# Side-chain changes in a minibinder against a stress responsive A/B barrel domain

The target is a stress responsive A/B barrel domain from Aeromonadales: MIKHVVMWKFKEGTEAQMNQFLDGLRGLVGQIEVLKSLEVGANINPKEKFSASLICEFDSMEDLNSYATDPRHVAVASICKDITLERVAVDFEE

The starting design is an 80-residue minibinder: SSAAFQAYLNRLALAVAEDGYPALQEGKRKGSRALFERLAQEVKEKHMREVDRAPLSPADRAIAKRLVDDVHDTRLDPRQ

In silico complex, binder last:
């Protein structure tokens, strides 16, 4: 099982576009078969720097790569393109 | 309306992403990043022309064209 973990920092004043992006990601569950689970949310602690975080699961790195290139994911990922200041990620196996 | 325009943008993003997927697959099959990039550029230009012909205000047209660019750039680097 592969865990894909992401955190983003978004431009100030872009909460509506951020929420469109996060909702788009939630909508991929059940559409992209290799995406086994997804949890994503906006930061609620004003003392922390990052705006949102995601954790999702795949059976293999091949499946993660298939997800990344799936047109449905690409369309959703493009929503945050203009508003992203930072992105960090880690992929780990359990 | 705003809802109708958002629905148009969602359909456009998916259409651009779907048209770009065969270019990615052909580039992978041939082992050629340059082929992928050339085919992806043709997809981008096709959709830019379609946006130019759509009955949109100048402001809405600019937003739609930025979306086509953003989907194209995301295809080239599909990080999340």
């Amino acid at each position: 099982m592969i865990k894909h973990v992401v955190m983003w920092k978004f431009k100030e004043g872009t909460e509506a576009q951020m929420n469109q992006f996060l909702d788009g990601l939630r909508g991929l569950v059940g559409q992209i078969e290799v995406l086994k689970s997804l949890e994503v949310g906006a930061n609620i602690n004003p003392k922390e720097k990052f705006s949102a975080s995601l954790i999702c699961e795949f059976d293999s790195m091949e499946d993660l790569n298939s997800y990344a290139t799936d047109p449905r994911h690409v369309a959703v990922a493009s929503i945050c393109k203009d508003i992203t200041l930072e992105r960090v990620a880690v992929d780990f196996e359990e | 309306s705003s809802a109708a325009f958002q629905a148009y943008l969602n359909r456009l993003a998916l259409a651009v992403a779907e048209d770009g997927y065969p270019a990615l697959q052909e580039g992978k099959r041939k082992g050629s990043r340059a082929l992928f990039e050339r085919l992806a550029q043709e997809v981008k230009e096709k959709h830019m022309r379609e946006v130019d012909r759509a009955p949109l205000s100048p402001a809405d047209r600019a937003i739609a064209k930025r979306l086509v660019d953003d989907v194209h750039d995301t295809r080239l680097d599909p990080r999340q």

The site is mostly helical, running from the target's Ala68 to Asp82, with Gln20 and the strand residue Arg87 at its margins. The binder's first helix lies against target Pro71, Arg72, Val74 and Ala75. Its third helix covers target Val74, Ala77, Ser78, Lys81 and Asp82, and the loop that follows reaches Ala68. All structures and binding effects here are computed predictions, not measurements.

## 1. Leu67→Lys

Leu67→Lys improves predicted engagement of the target. The binder's leucine, on helix 3, only grazes target Ser78, whereas lysine hydrogen-bonds to it. A polar partner plausibly suits that hydroxyl better, enough to outweigh the packing lost between binder Ala17 and target Ala75, and between binder Arg66 and target Asp82. This mutant becomes the working design.

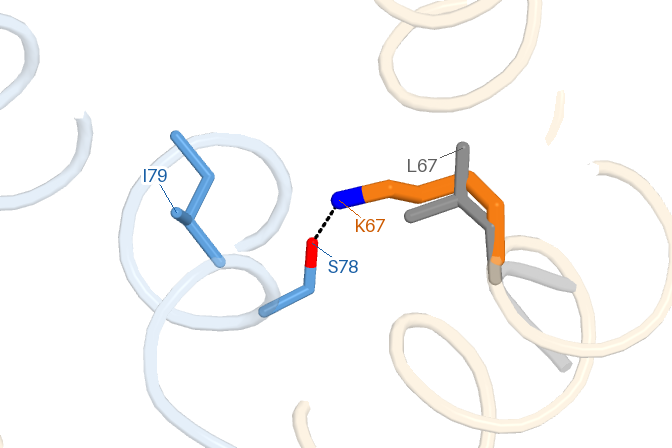
Leu67→Lys beside target Ser78 and Ile79, with the old side chain in gray, the new one in orange and target residues in blue. Here and below, any dashes link polar atoms that lie close in one sampled model; only those that persist from model to model count as bonds in the text.

## 2. Val71→Trp

For Val71→Trp, predicted affinity falls far below that of the working design. The binder's valine rests against target Ser78 from helix 3, and with tryptophan there the complex can no longer be modelled reliably. The indole is probably too large for the space. Valine stays.

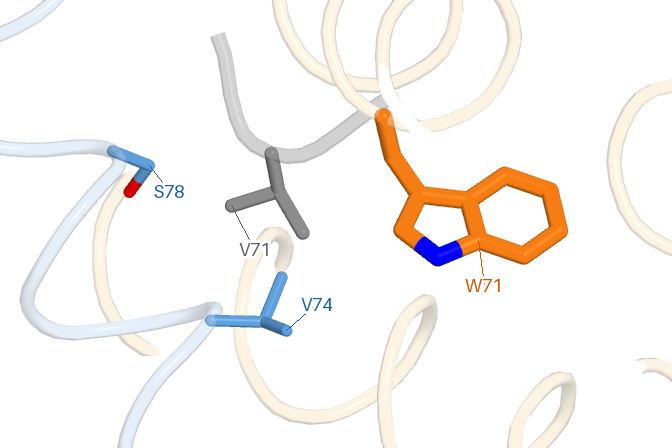
Val71→Trp with target Val74 and Ser78.

## 3. Arg66→Lys + Arg79→Gln

In the modelled complex, Arg66→Lys + Arg79→Gln binds about as favorably as the working design. On binder helix 3, Lys66 packs and forms a salt bridge with target Asp82, which the arginine only brushes here. In the binder's loop, Gln79 keeps the backbone hydrogen bond to target Arg87, but gives up both the like-charge approach to that residue and a salt bridge to target Asp91. These changes may cancel or may each be small. Neither substitution is kept.

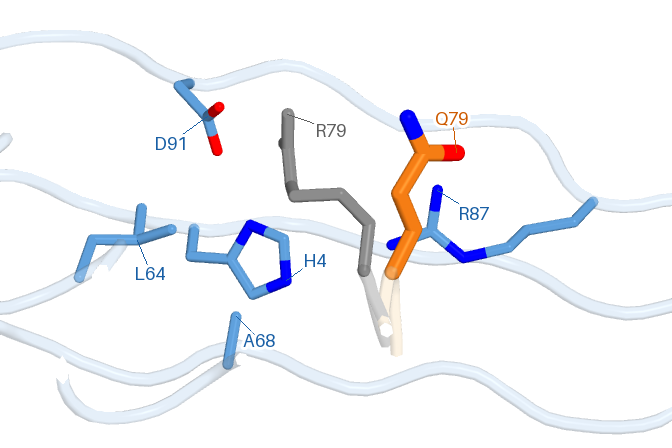
Arg79→Gln among target His4, Leu64, Ala68, Arg87 and Asp91.

## 4. Asp73→Val

The complex bearing Asp73→Val is predicted to be far looser. The binder's aspartate, on helix 3, makes only glancing contact with target Lys81, and valine finds no consistent partner. The whole binder shifts: its Val71 leaves target Ser78 and its Thr74 leaves target Val74. So slight an original contact hardly explains this, though the acid may help hold the helix in position. Asp73 is retained.

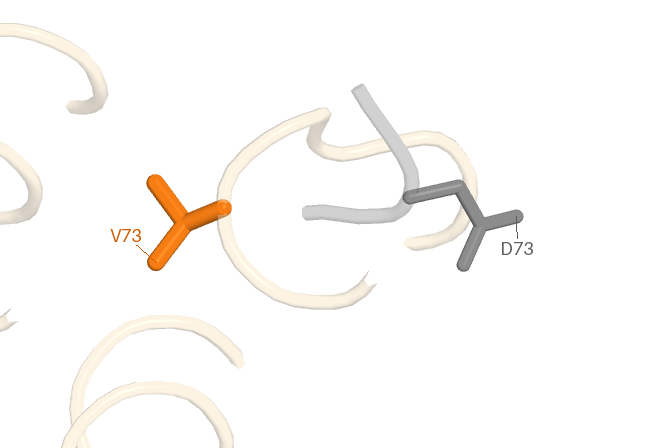
Asp73→Val, with the old binder laid onto the new pose and no target residue near enough to draw.

## 5. Val71→Gln + Pro78→Gln

Val71→Gln + Pro78→Gln brings a large loss in predicted engagement. In the working design, binder Val71 meets target Ser78 and the loop residue Pro78 meets target Ala68; the mutant has no dependable placement. Both substitutions trade a compact nonpolar residue for a flexible polar one, and their effects cannot be separated. Both are dropped.

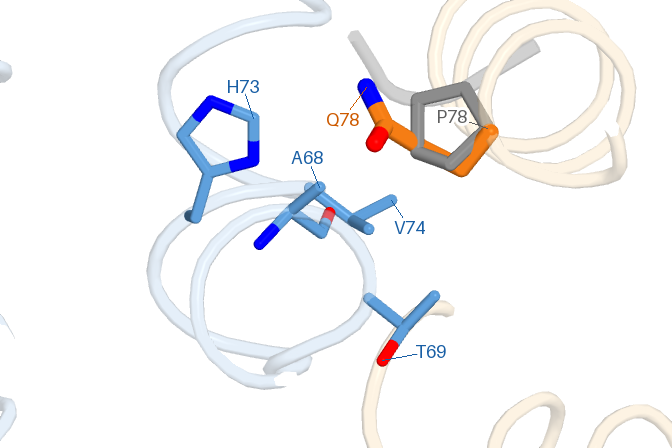
Pro78→Gln near target Ala68, Thr69, His73 and Val74, with the mutant laid onto the earlier design's pose.

## 6. Arg79→Lys

With Arg79→Lys, predicted affinity stays about level. Like glutamine, lysine in the binder's loop preserves the backbone hydrogen bond to target Arg87, while losing the salt bridge to target Asp91 and the close approach of like charges. The side chain here seems to matter little, perhaps because arginine's attraction and repulsion offset each other. The working design is unchanged.

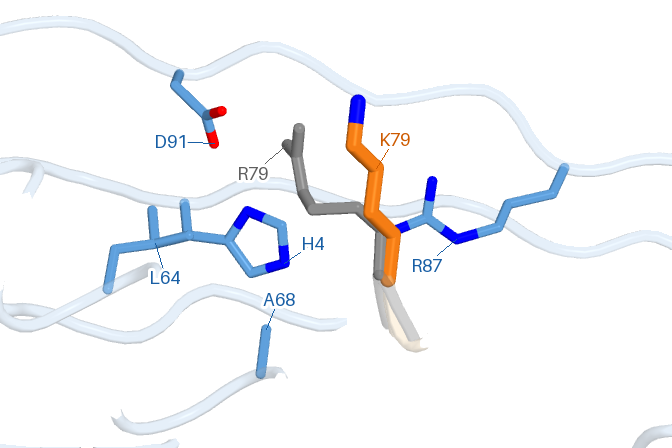
Arg79→Lys among target His4, Leu64, Ala68, Arg87 and Asp91.

## 7. Ala17→Phe

The Ala17→Phe mutant is modelled as binding far less favorably than the working design. The binder's alanine sets its methyl group from helix 1 against target Pro71 and Val74. With phenylalanine no convincing complex emerges, which suggests that the helices approach too closely to admit a ring. Alanine stays.

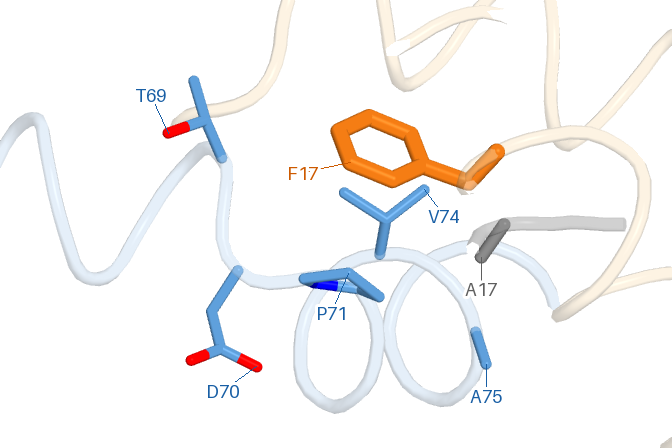
Ala17→Phe facing target Thr69, Asp70, Pro71, Val74 and Ala75.

## 8. Val71→Tyr

The complex with Val71→Tyr is expected to be much looser. The binder loses valine's fit against target Ser78, and its position becomes uncertain. Tyrosine's hydroxyl could in principle pair with a serine, but as with tryptophan there is probably no room for the ring. The substitution is discarded.

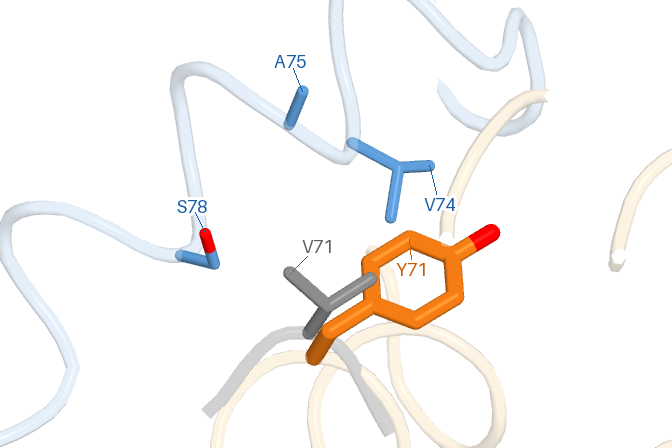
Val71→Tyr with target Val74, Ala75 and Ser78.

## 9. Ala17→Leu

Ala17→Leu sharply reduces predicted engagement. Leucine is nonpolar, as are the target's Pro71 and Val74 that the binder's alanine touches, yet it yields no trustworthy arrangement of the two proteins. Taken with phenylalanine, this points to size as the likely problem. Ala17 remains.

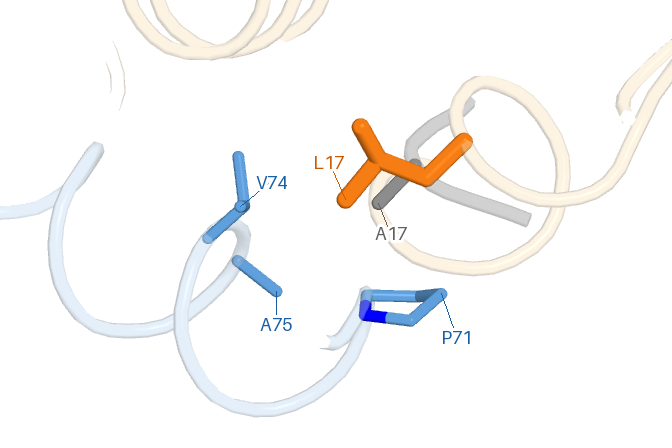
Ala17→Leu facing target Pro71, Val74 and Ala75.

## 10. Asp70→Asn + Thr74→Val

For Asp70→Asn + Thr74→Val, predicted affinity rises. Both positions lie on binder helix 3. The aspartate leans on target Lys81 but sits close to the like charge of target Asp82. Neutral asparagine keeps the Lys81 contact, adds packing with Ser78 and hydrogen-bonds to Asp82, apparently turning a repulsion into an attraction.

At binder position 74, valine swaps threonine's hydroxyl for a methyl, keeps its contacts with target Val74, Ala77 and Ser78, and also reaches Lys81. That suits a largely nonpolar patch. Binder Gln80 gains a backbone hydrogen bond to target Arg87 as well. Neither substitution can be credited alone, and both enter the working design.

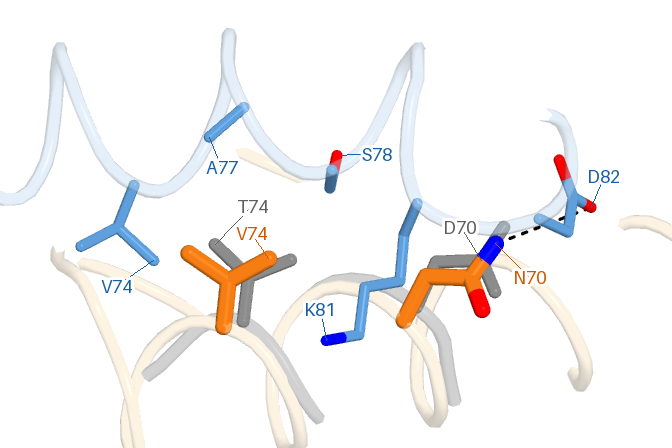
Asp70→Asn + Thr74→Val against target Val74, Ala77, Ser78, Lys81 and Asp82.

## 11. Leu14→Val

In the modelled complex, Leu14→Val binds less favorably than the working design. From binder helix 1, leucine lies against target Arg72. The shorter valine loses that contact and only skims target Ala75, while binder Ala13 loses its own packing with Ala75. Leucine's reach appears useful, and it is kept.

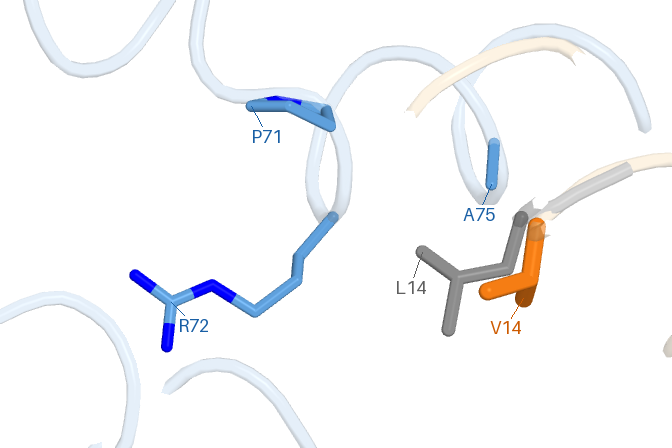
Leu14→Val near target Pro71, Arg72 and Ala75.

## 12. Leu14→Ile

The complex bearing Leu14→Ile is likely looser than with the working design. The binder's isoleucine settles against target Ala75 but, like valine, misses Arg72. Since it has the same volume as leucine, shape is the probable issue: both replacements branch at the β-carbon, which also suits a helix less well. Leu14 stays.

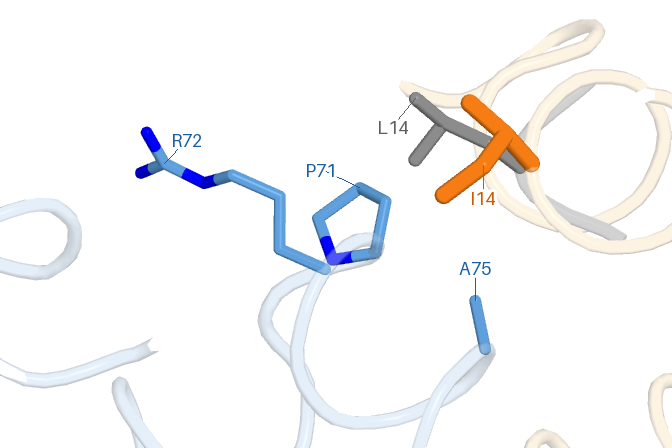
Leu14→Ile near target Pro71, Arg72 and Ala75.

## 13. Asn10→His + Arg66→Trp

Asn10→His + Arg66→Trp causes a large predicted loss of engagement. Binder Asn10, on helix 1, is only at the fringe of target Gln20, while Arg66 now forms a salt bridge with target Asp82. The mutant cannot be placed with confidence. Replacing that positive charge with a bulky indole is a plausible cause, but the histidine may contribute too. Neither is carried forward.

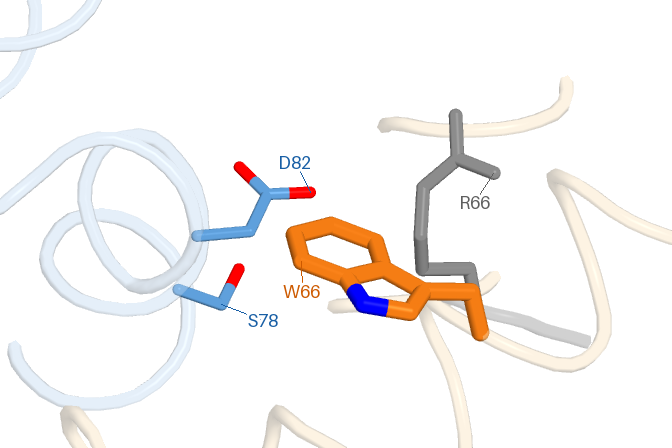
Arg66→Trp near target Ser78 and Asp82, with the mutant laid onto the earlier design's pose.

## 14. Val71→Ile

With Val71→Ile, predicted affinity falls steeply. The binder's isoleucine still touches target Ser78 and adds target Val74, and binder Asp73 now packs with target Lys81, although binder Ala13 loses target Ala75. These contacts do not account for so large a drop. Every replacement tried at this position is larger than valine, so even one extra carbon may disturb how the helices seat. Valine is retained.

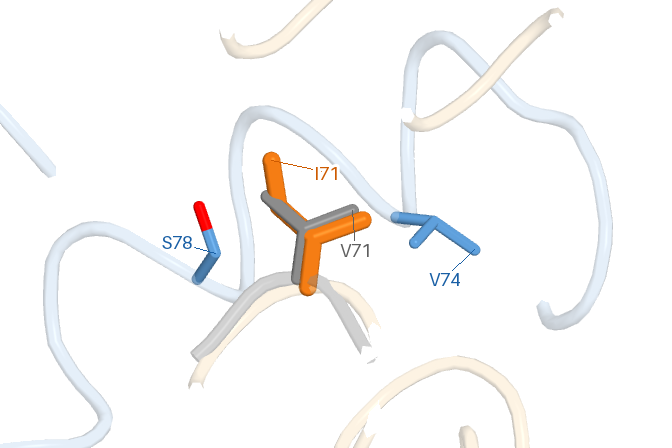
Val71→Ile with target Val74 and Ser78.

## 15. Ala17→Pro

The Ala17→Pro mutant is computed to bind far less favorably. No well-defined complex replaces the one in which binder Ala17 nestles against target Pro71 and Val74. Proline is bulkier than alanine and lacks the amide hydrogen a helix needs, so it may distort helix 1 as well as crowd the contact. It is not kept.

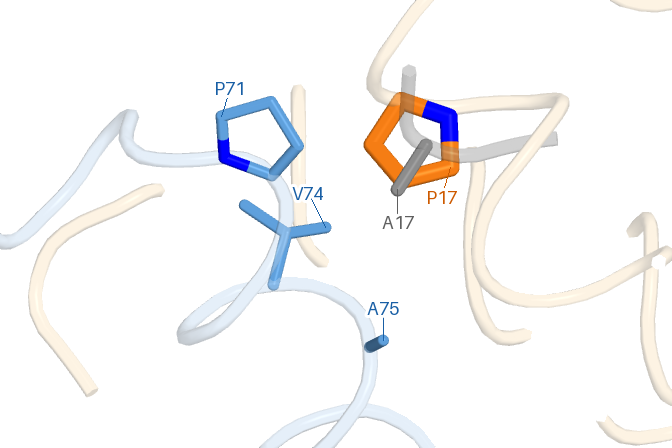
Ala17→Pro facing target Pro71, Val74 and Ala75.

## 16. Arg75→Met

The complex with Arg75→Met is predicted to be tighter. Both side chains, on binder helix 3, make only marginal contact with target Val74, so direct packing does not explain the gain. Elsewhere, binder Leu24 takes up contact with target Thr69 as binder Pro78 gives it up. Removing a charge beside a nonpolar patch may let the binder settle slightly differently. Met75 joins the working design.

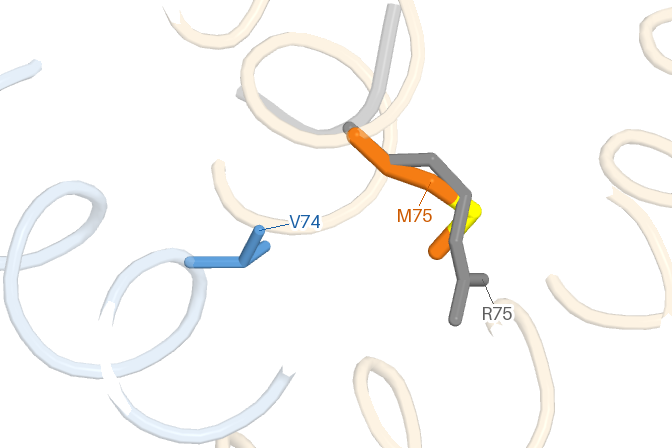
Arg75→Met beside target Val74.

## 17. Glu18→Ser

Glu18→Ser makes essentially no difference to predicted engagement. The glutamate on binder helix 1 lies against target Pro71, which the shorter serine hardly reaches. Neither that packing nor the charge seems to contribute much. The working design keeps Glu18.

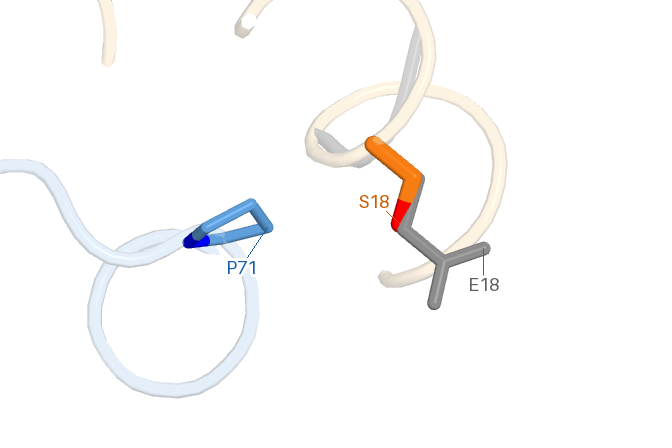
Glu18→Ser beside target Pro71.

## The resulting design

The best design carries Leu67→Lys + Asp70→Asn + Thr74→Val + Arg75→Met. Its interface is modelled with confidence, and it is predicted to bind far better than the starting design.

Its sequence is: SSAAFQAYLNRLALAVAEDGYPALQEGKRKGSRALFERLAQEVKEKHMREVDRAPLSPADRAIAKRKVDNVHDVMLDPRQ

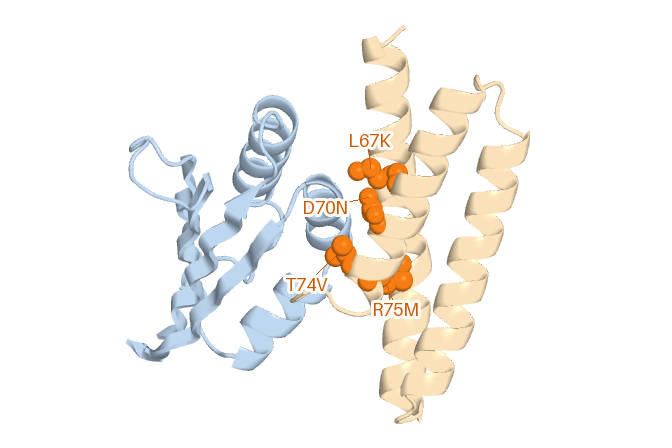
The whole final complex, with the target in pale blue, the binder in pale orange and the side chains that differ from the start as orange spheres.

## What this target wants from a binder

The predictions favor a close fit of modestly sized nonpolar side chains along the target's helix. On the binder, that means alanine at 17 against target Pro71 and Val74, leucine at 14 to reach target Arg72, and valine at 71 over target Ser78. Binder Ala13, Tyr21, Leu24 and Pro78 complete this surface.

Around target Ser78 and Asp82, they favor hydrogen-bond donors and positive charge from the binder: lysine at 67, arginine or perhaps lysine at 66, and asparagine at 70. That asparagine is supported only together with valine at binder position 74, which covers target Val74, Ala77 and Ser78. Methionine is preferred to arginine at binder 75 and aspartate to valine at 73, for reasons the contacts leave unclear. Binder positions 18 and 79 tolerate the replacements tried.

The changes to avoid, as modelled, are added bulk at binder positions 17 and 71, proline at 17, β-branched residues at 14, and probably an acid facing target Asp82.